Interviewer: What surface does this minibinder cover?

Designer: It covers a broad patch of a Corynebacterium SseB protein N-terminal domain-containing protein, taking in a hydrophobic N-terminal helix, proline-bearing loops and some strand residues. All structures and binding changes here are computed, with none measured.

Interviewer: The target sequence is: MGILDSLRNLLGADAVPRLVDYPEELAMTEVDALEVHTAHITPDTKEILVIITLDPRAFRLAKSTTEPLRMTCGKNRPVTWIPVRKEALPALDPTLGWIIPLSPATREELSALDDDTAEVELKSVNVGLVVTEVVI

The 93-residue starting binder is: SLLDKVLAVIAFFIQMGLYSIAIRFAEEFVKENPQYEKELGANIQQIKGKKDADFSKKEIKLLFDAFLKKNKKNLGKNAKKFKKIFDKVLKQQ

Computed backbone of the complex, before any changes:
Amino acid sequence: MGILDSLRNLLGADAVPRLVDYPEELAMTEVDALEVHTAHITPDTKEILVIITLDPRAFRLAKSTTEPLRMTCGKNRPVTWIPVRKEALPALDPTLGWIIPLSPATREELSALDDDTAEVELKSVNVGLVVTEVVI
Amino acid sequence: SLLDKVLAVIAFFIQMGLYSIAIRFAEEFVKENPQYEKELGANIQQIKGKKDADFSKKEIKLLFDAFLKKNKKNLGKNAKKFKKIFDKVLKQQ
């Protein structure tokens, strides 16, 4: 697009810069545990692994969602699961928090996991999951 | 938070297709804020290799100045700091 179209988009709407387009309606849920850590997969590539610790209900929702789903837990950084057509990497959005792309391969991989999975490093996306019981 | 503000700047560059500027801005920002290296690294790794939109330096400056004006209240004192980093990065373009 040209400069005039870009300026119009930037100035004309109540737009906040976002890494991804998402529908105006976004399913949202508060969960009991949600924490994100980052690590380098290898020192020489600086590739980033996103490690998400979440409660069993949050895990089951992530496994089954077919729509974009924003998870929140108090003041912690939100996690938004977004179905995508092609493989993509996780990213940290200023509005949506951590964006976890759910390609067809990732959705298949998640659906194949047992509900009682304690931890897993996904093969289709740079994401690790740690499923933890919430202490009340 | 400062992280949220720089994330907005990086998201703006990515939204405009200014991928090389997003990468160099993040690198410059991390020099003063190394605690955010991994988070910004995650965003930069997903745009590695993408082709920049075809804007001139003048057009890029116009876009960023418009972004800063629209977001002045949200960015607060950081707008000056981000402009400084942007000017340095744009000069190297």

Each step alters the parent, the best design so far. What does K38S+Q46H do?

Designer: Predicted binding is reduced. On binder helix 3, Lys38 lies against the target's Thr38, Ala39 and Ile48, and Gln46 against its Leu89. Both replacements only graze the target, so either swap could be responsible.

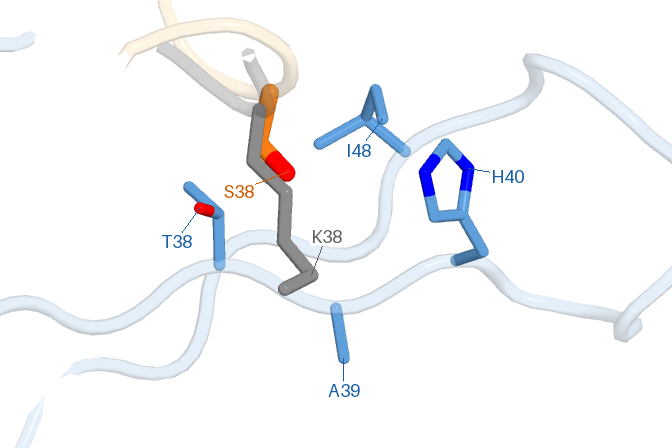
K38S is shown with target Thr38, Ala39, His40 and Ile48, with the old side chain gray, the new orange and target residues blue. Each close-up shows one of several predicted models, with close polar atoms joined by dashes; only those that persist from model to model count as bonds in the text.

Interviewer: And D4Y?

Designer: It is predicted to bind far worse. Asp4, on binder helix 1, forms a salt bridge with target Arg77. Neutral tyrosine cannot pair charges, which may be why no reliable binding mode emerges.

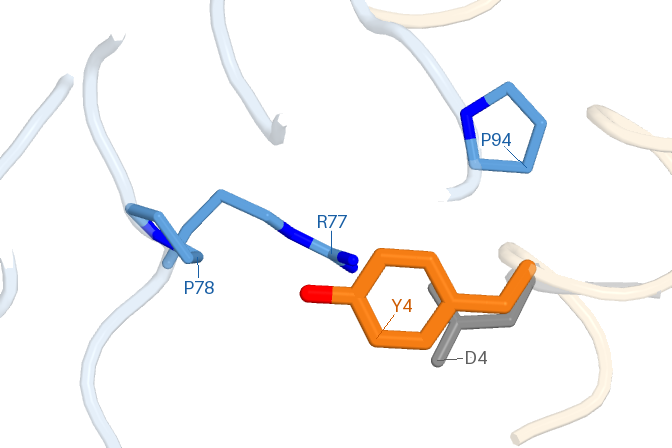
D4Y is overlaid on the parent's pose beside target Arg77, Pro78 and Pro94.

Interviewer: What about N43I?

Designer: Predicted affinity decreases sharply. The binder's Asn43 rests against target Ala91 and Leu92 and hydrogen-bonds to the latter's backbone. An isoleucine side chain cannot make that bond, a plausible reason the variant has no dependable placement.

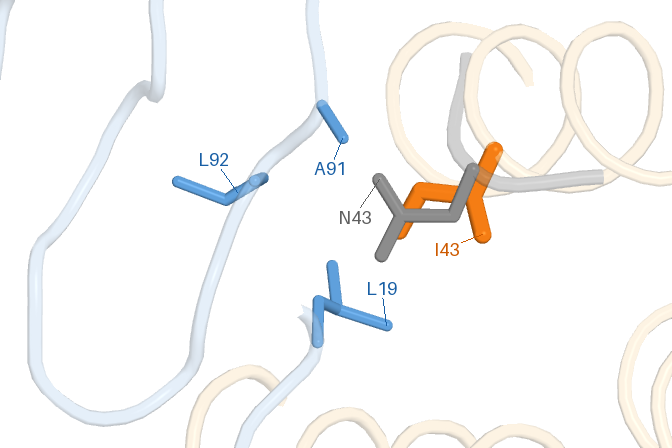
N43I is overlaid on the parent's pose beside target Leu19, Ala91 and Leu92.

Interviewer: How does F55Y fare?

Designer: It comes out far behind in the prediction. Phe55, in a binder loop, meets target Ile3. The added hydroxyl may suit that nonpolar spot poorly, though the variant's pose is too uncertain to tell.

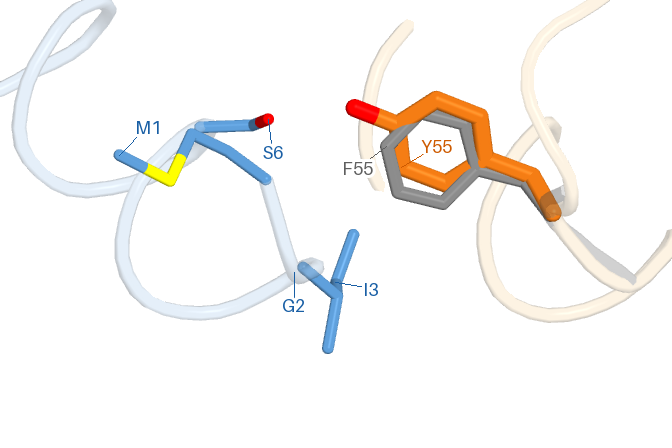
F55Y is overlaid on the parent's pose beside target Gly2, Ile3 and Ser6.

Interviewer: And L7F?

Designer: The modelled interface deteriorates badly. The binder's Leu7 fits against target Leu92 and Pro94, whereas the variant finds no convincing fit. Phenylalanine is also hydrophobic, so size or shape is the likely problem.

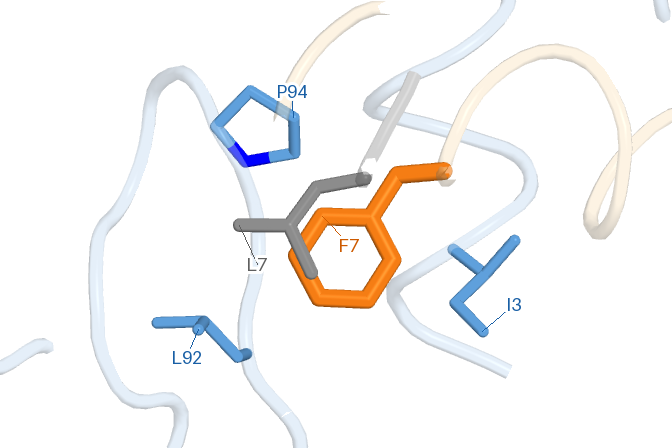
L7F appears with target Ile3, Leu92 and Pro94.

Interviewer: What happens with E37L?

Designer: It is predicted to bind worse. Glu37, on binder helix 3, only brushes target Lys46, and leucine only brushes target His40. Elsewhere, binder Lys70 gains target Leu11 while binder Leu62 loses target Leu7. These contacts offer no clear explanation.

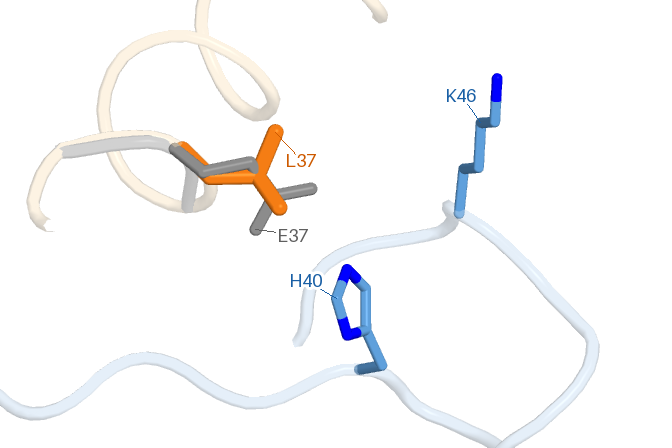
E37L appears with target His40 and Lys46.

Interviewer: What about A11R?

Designer: Predicted binding is improved, and this variant becomes the parent. Ala11, on binder helix 1, touches target Pro17, Arg18, Leu19 and Pro94. Arginine keeps all but Arg18 and adds a salt bridge to target Asp93. That charge pair probably outweighs the binder's Phe12 and Phe67 losing target Pro17.

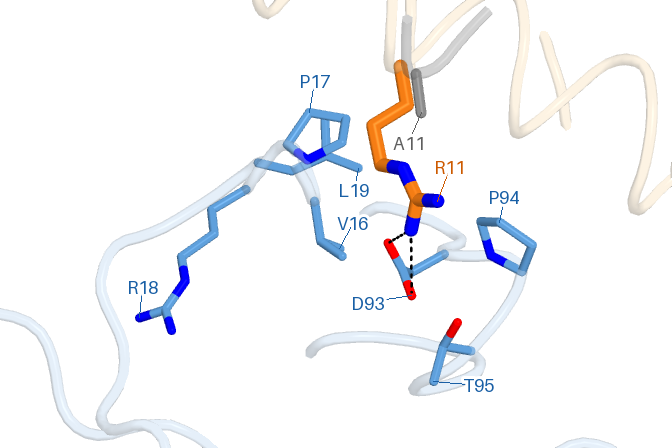
A11R is drawn with target Pro17, Leu19, Asp93 and Pro94.

Interviewer: How does F12L+E59S compare?

Designer: Predicted affinity decreases greatly. In the parent, Phe12 covers target Leu10 and Glu59 lies against target Ile3. The variant sits differently, with both new residues away from that helix. The swaps' separate effects are unknown.

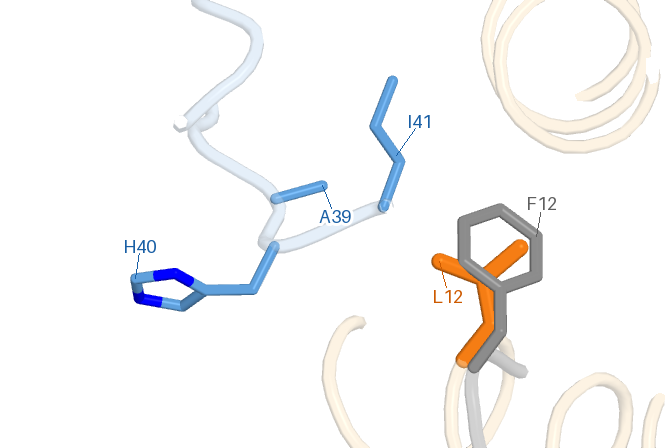
F12L appears with target Ala39, His40 and Ile41, the parent overlaid on the new pose.

Interviewer: And R11I+E59S?

Designer: This step falls far behind in the prediction, with no trustworthy pose. Isoleucine cannot bridge to target Asp93, and serine may be too short to reach target Ile3. Either loss could matter.

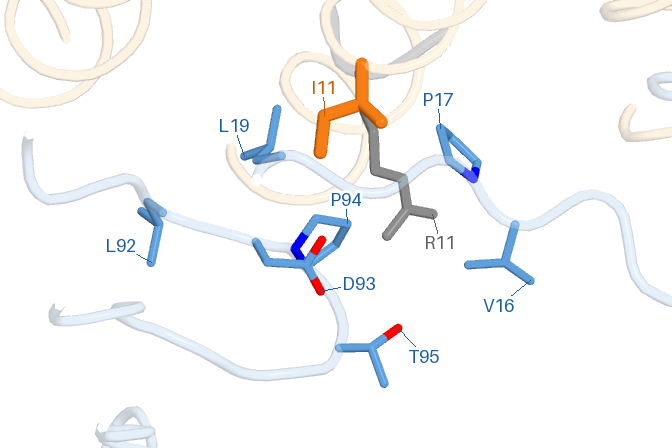
R11I is overlaid on the parent's pose beside target Pro17, Asp93 and Pro94.

Interviewer: What does G41T do?

Designer: Predicted binding is essentially unchanged, so the parent stays. The binder's Gly41 hardly reaches target Ile48, while threonine contacts it and target Lys46. However, binder Ile14 loses target Leu19 and binder Gln45 its packing against target Ile48, perhaps cancelling the gain.

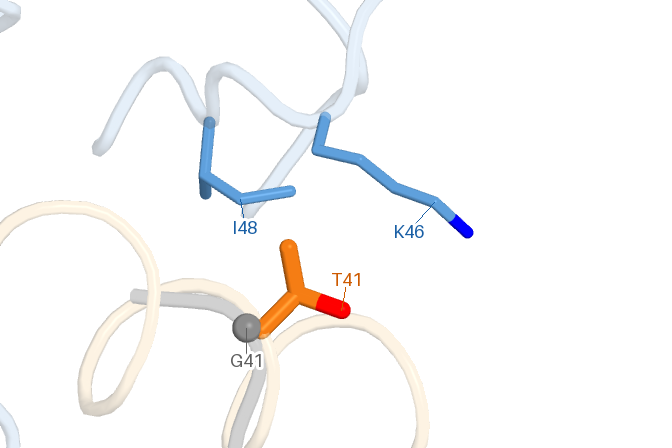
G41T is drawn with target Lys46 and Ile48.

Interviewer: What about L7D+R11V?

Designer: It is predicted to bind much worse, and cannot be placed reliably. Aspartate would bring a charge to the target's nonpolar Leu92 and Pro94, while valine gives up the bridge to its Asp93. Both may contribute.

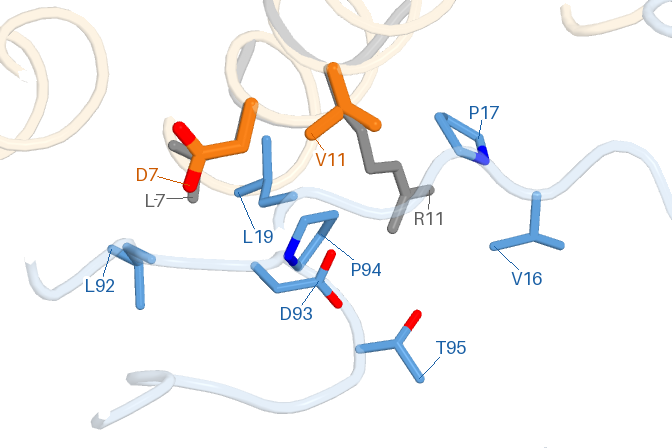
L7D+R11V is overlaid on the parent's pose beside target Leu92, Asp93 and Pro94.

Interviewer: And F67S?

Designer: The modelled interface deteriorates. Phe67, on binder helix 4, leans on target Leu10, but small, polar serine makes no lasting contact. The binder's Phe55 and Leu63 also lose target Ile3, suggesting that the ring steadies the whole patch.

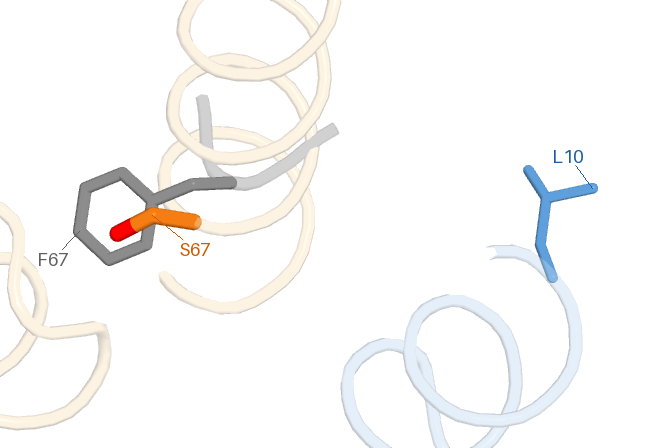
F67S appears with target Leu10.

Interviewer: How does D4I fare?

Designer: Predicted binding is greatly reduced, and the pose is uncertain. The parent's Asp4 pairs with target Arg77 and touches target Pro94. Isoleucine, like tyrosine, removes the charge, which again points to the salt bridge.

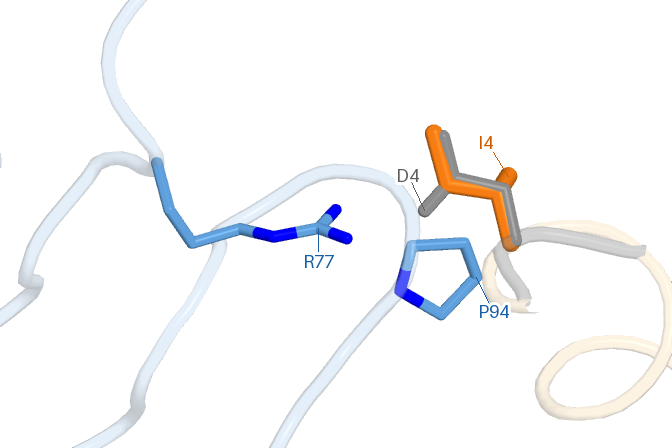
D4I is overlaid on the parent's pose beside target Arg77 and Pro94.

Interviewer: What happens with R11T?

Designer: It comes out behind in the prediction. Threonine still nestles against target Pro17, Leu19 and Pro94, and adds target Arg18, but the bridge to target Asp93 disappears. As a single swap, it suggests that packing alone cannot replace arginine's charge and reach.

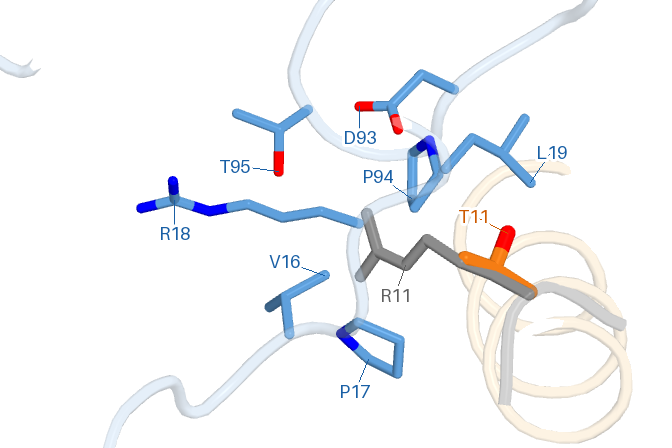
R11T is drawn with target Pro17, Arg18, Leu19, Asp93 and Pro94.

Interviewer: And A42T+F55Q?

Designer: Predicted affinity decreases. Threonine keeps binder Ala42's contacts with target Ile48 and Trp98, but glutamine loses binder Phe55's hold on target Gly2 and Ile3. The binder also shifts, possibly from threonine's extra bulk, the missing ring or both.

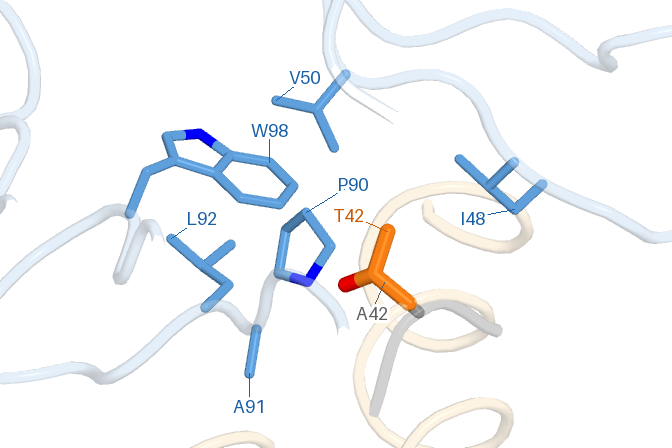
A42T appears with target Ile48, Leu92 and Trp98.

Interviewer: What does R11K+M16G do?

Designer: The modelled interface deteriorates severely. The binder sits differently, and neither new residue holds the target. Lysine keeps the positive charge but not the bridge to target Asp93. Binder Met16 only skims target Ser6, yet glycine could loosen helix 1, so lysine cannot be blamed alone.

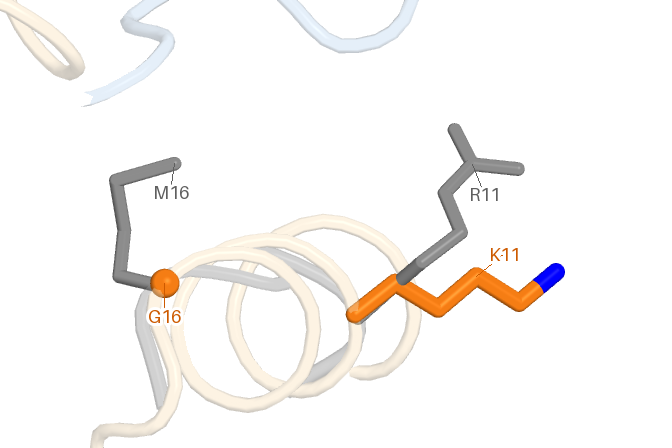
R11K+M16G appears with the parent overlaid on the new pose and no target residue close enough to draw.

Interviewer: How does K38F+Q45H compare?

Designer: It is predicted to bind far worse. Phenylalanine keeps binder Lys38's contacts with target Thr38, Ala39 and His40 but loses target Ile48. Histidine gives up binder Gln45's hydrogen bond to the Ile48 backbone, along with its packing. A looser grip around that target residue may explain the pair's result.

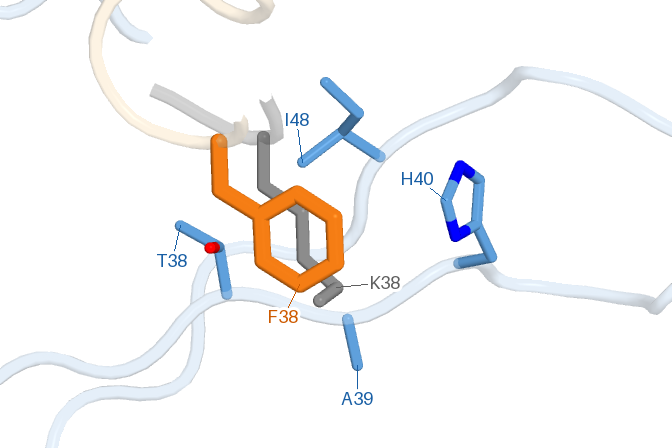
K38F is drawn with target Thr38, Ala39, His40 and Ile48.

Interviewer: And Q46A+N71Y?

Designer: Predicted affinity increases, and both swaps are kept. Alanine preserves binder Gln46's contact with target Leu89 and generally suits a helix. On binder helix 4, Asn71 has no stable partner, whereas the longer tyrosine hydrogen-bonds to the backbone of target Ala15, as binder Lys70 now does too. These bonds plausibly help, but neither swap is tested alone.

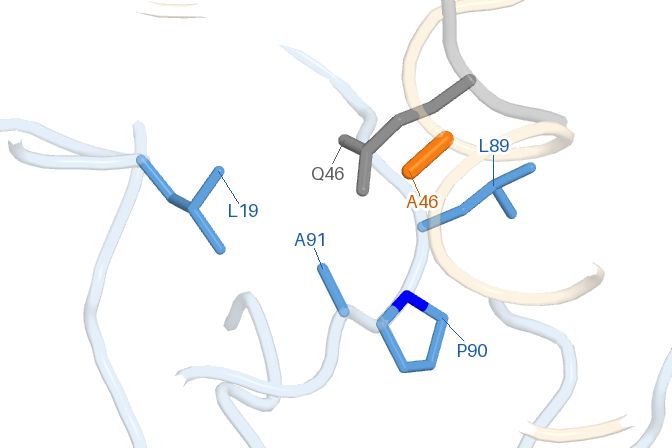
Q46A appears with target Leu19, Leu89, Pro90 and Ala91.

Interviewer: Which design leads overall?

Designer: A11R+Q46A+N71Y, which is predicted to bind far better than the start and has a confidently modelled interface. Its sequence is: SLLDKVLAVIRFFIQMGLYSIAIRFAEEFVKENPQYEKELGANIQAIKGKKDADFSKKEIKLLFDAFLKKYKKNLGKNAKKFKKIFDKVLKQQ

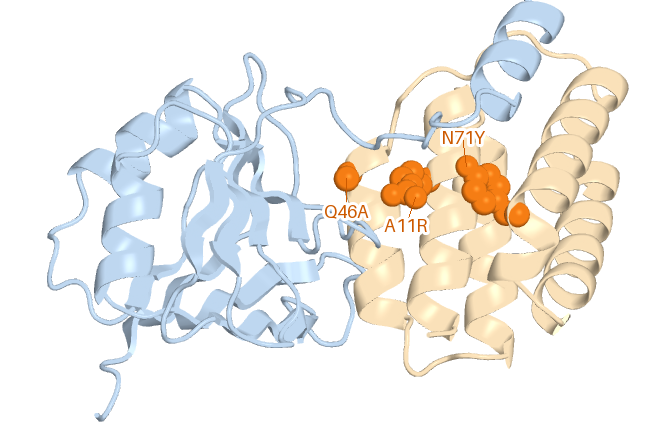
The final complex shows the target in pale blue and the binder in pale orange, with side chains that differ from the start as orange spheres.

Interviewer: So what does this target want from a binder?

Designer: On binder helix 1, the predictions favor matched charges, Asp4 for target Arg77 and Arg11 for target Asp93, with a leucine-sized hydrophobe at position 7 between them. On helix 3, they favor amides that bond to the target's backbone, Asn43 and probably Gln45, alongside the long Lys38 and small Ala42 and Ala46.

Over the target's N-terminal helix, they favor phenylalanine at binder positions 55 and 67, and possibly 12, while the binder's Lys70 and Tyr71 bond to the backbone of the following loop. They argue against removing either salt bridge, enlarging binder position 7, making position 43 nonpolar, or putting polar groups at 55 and 67.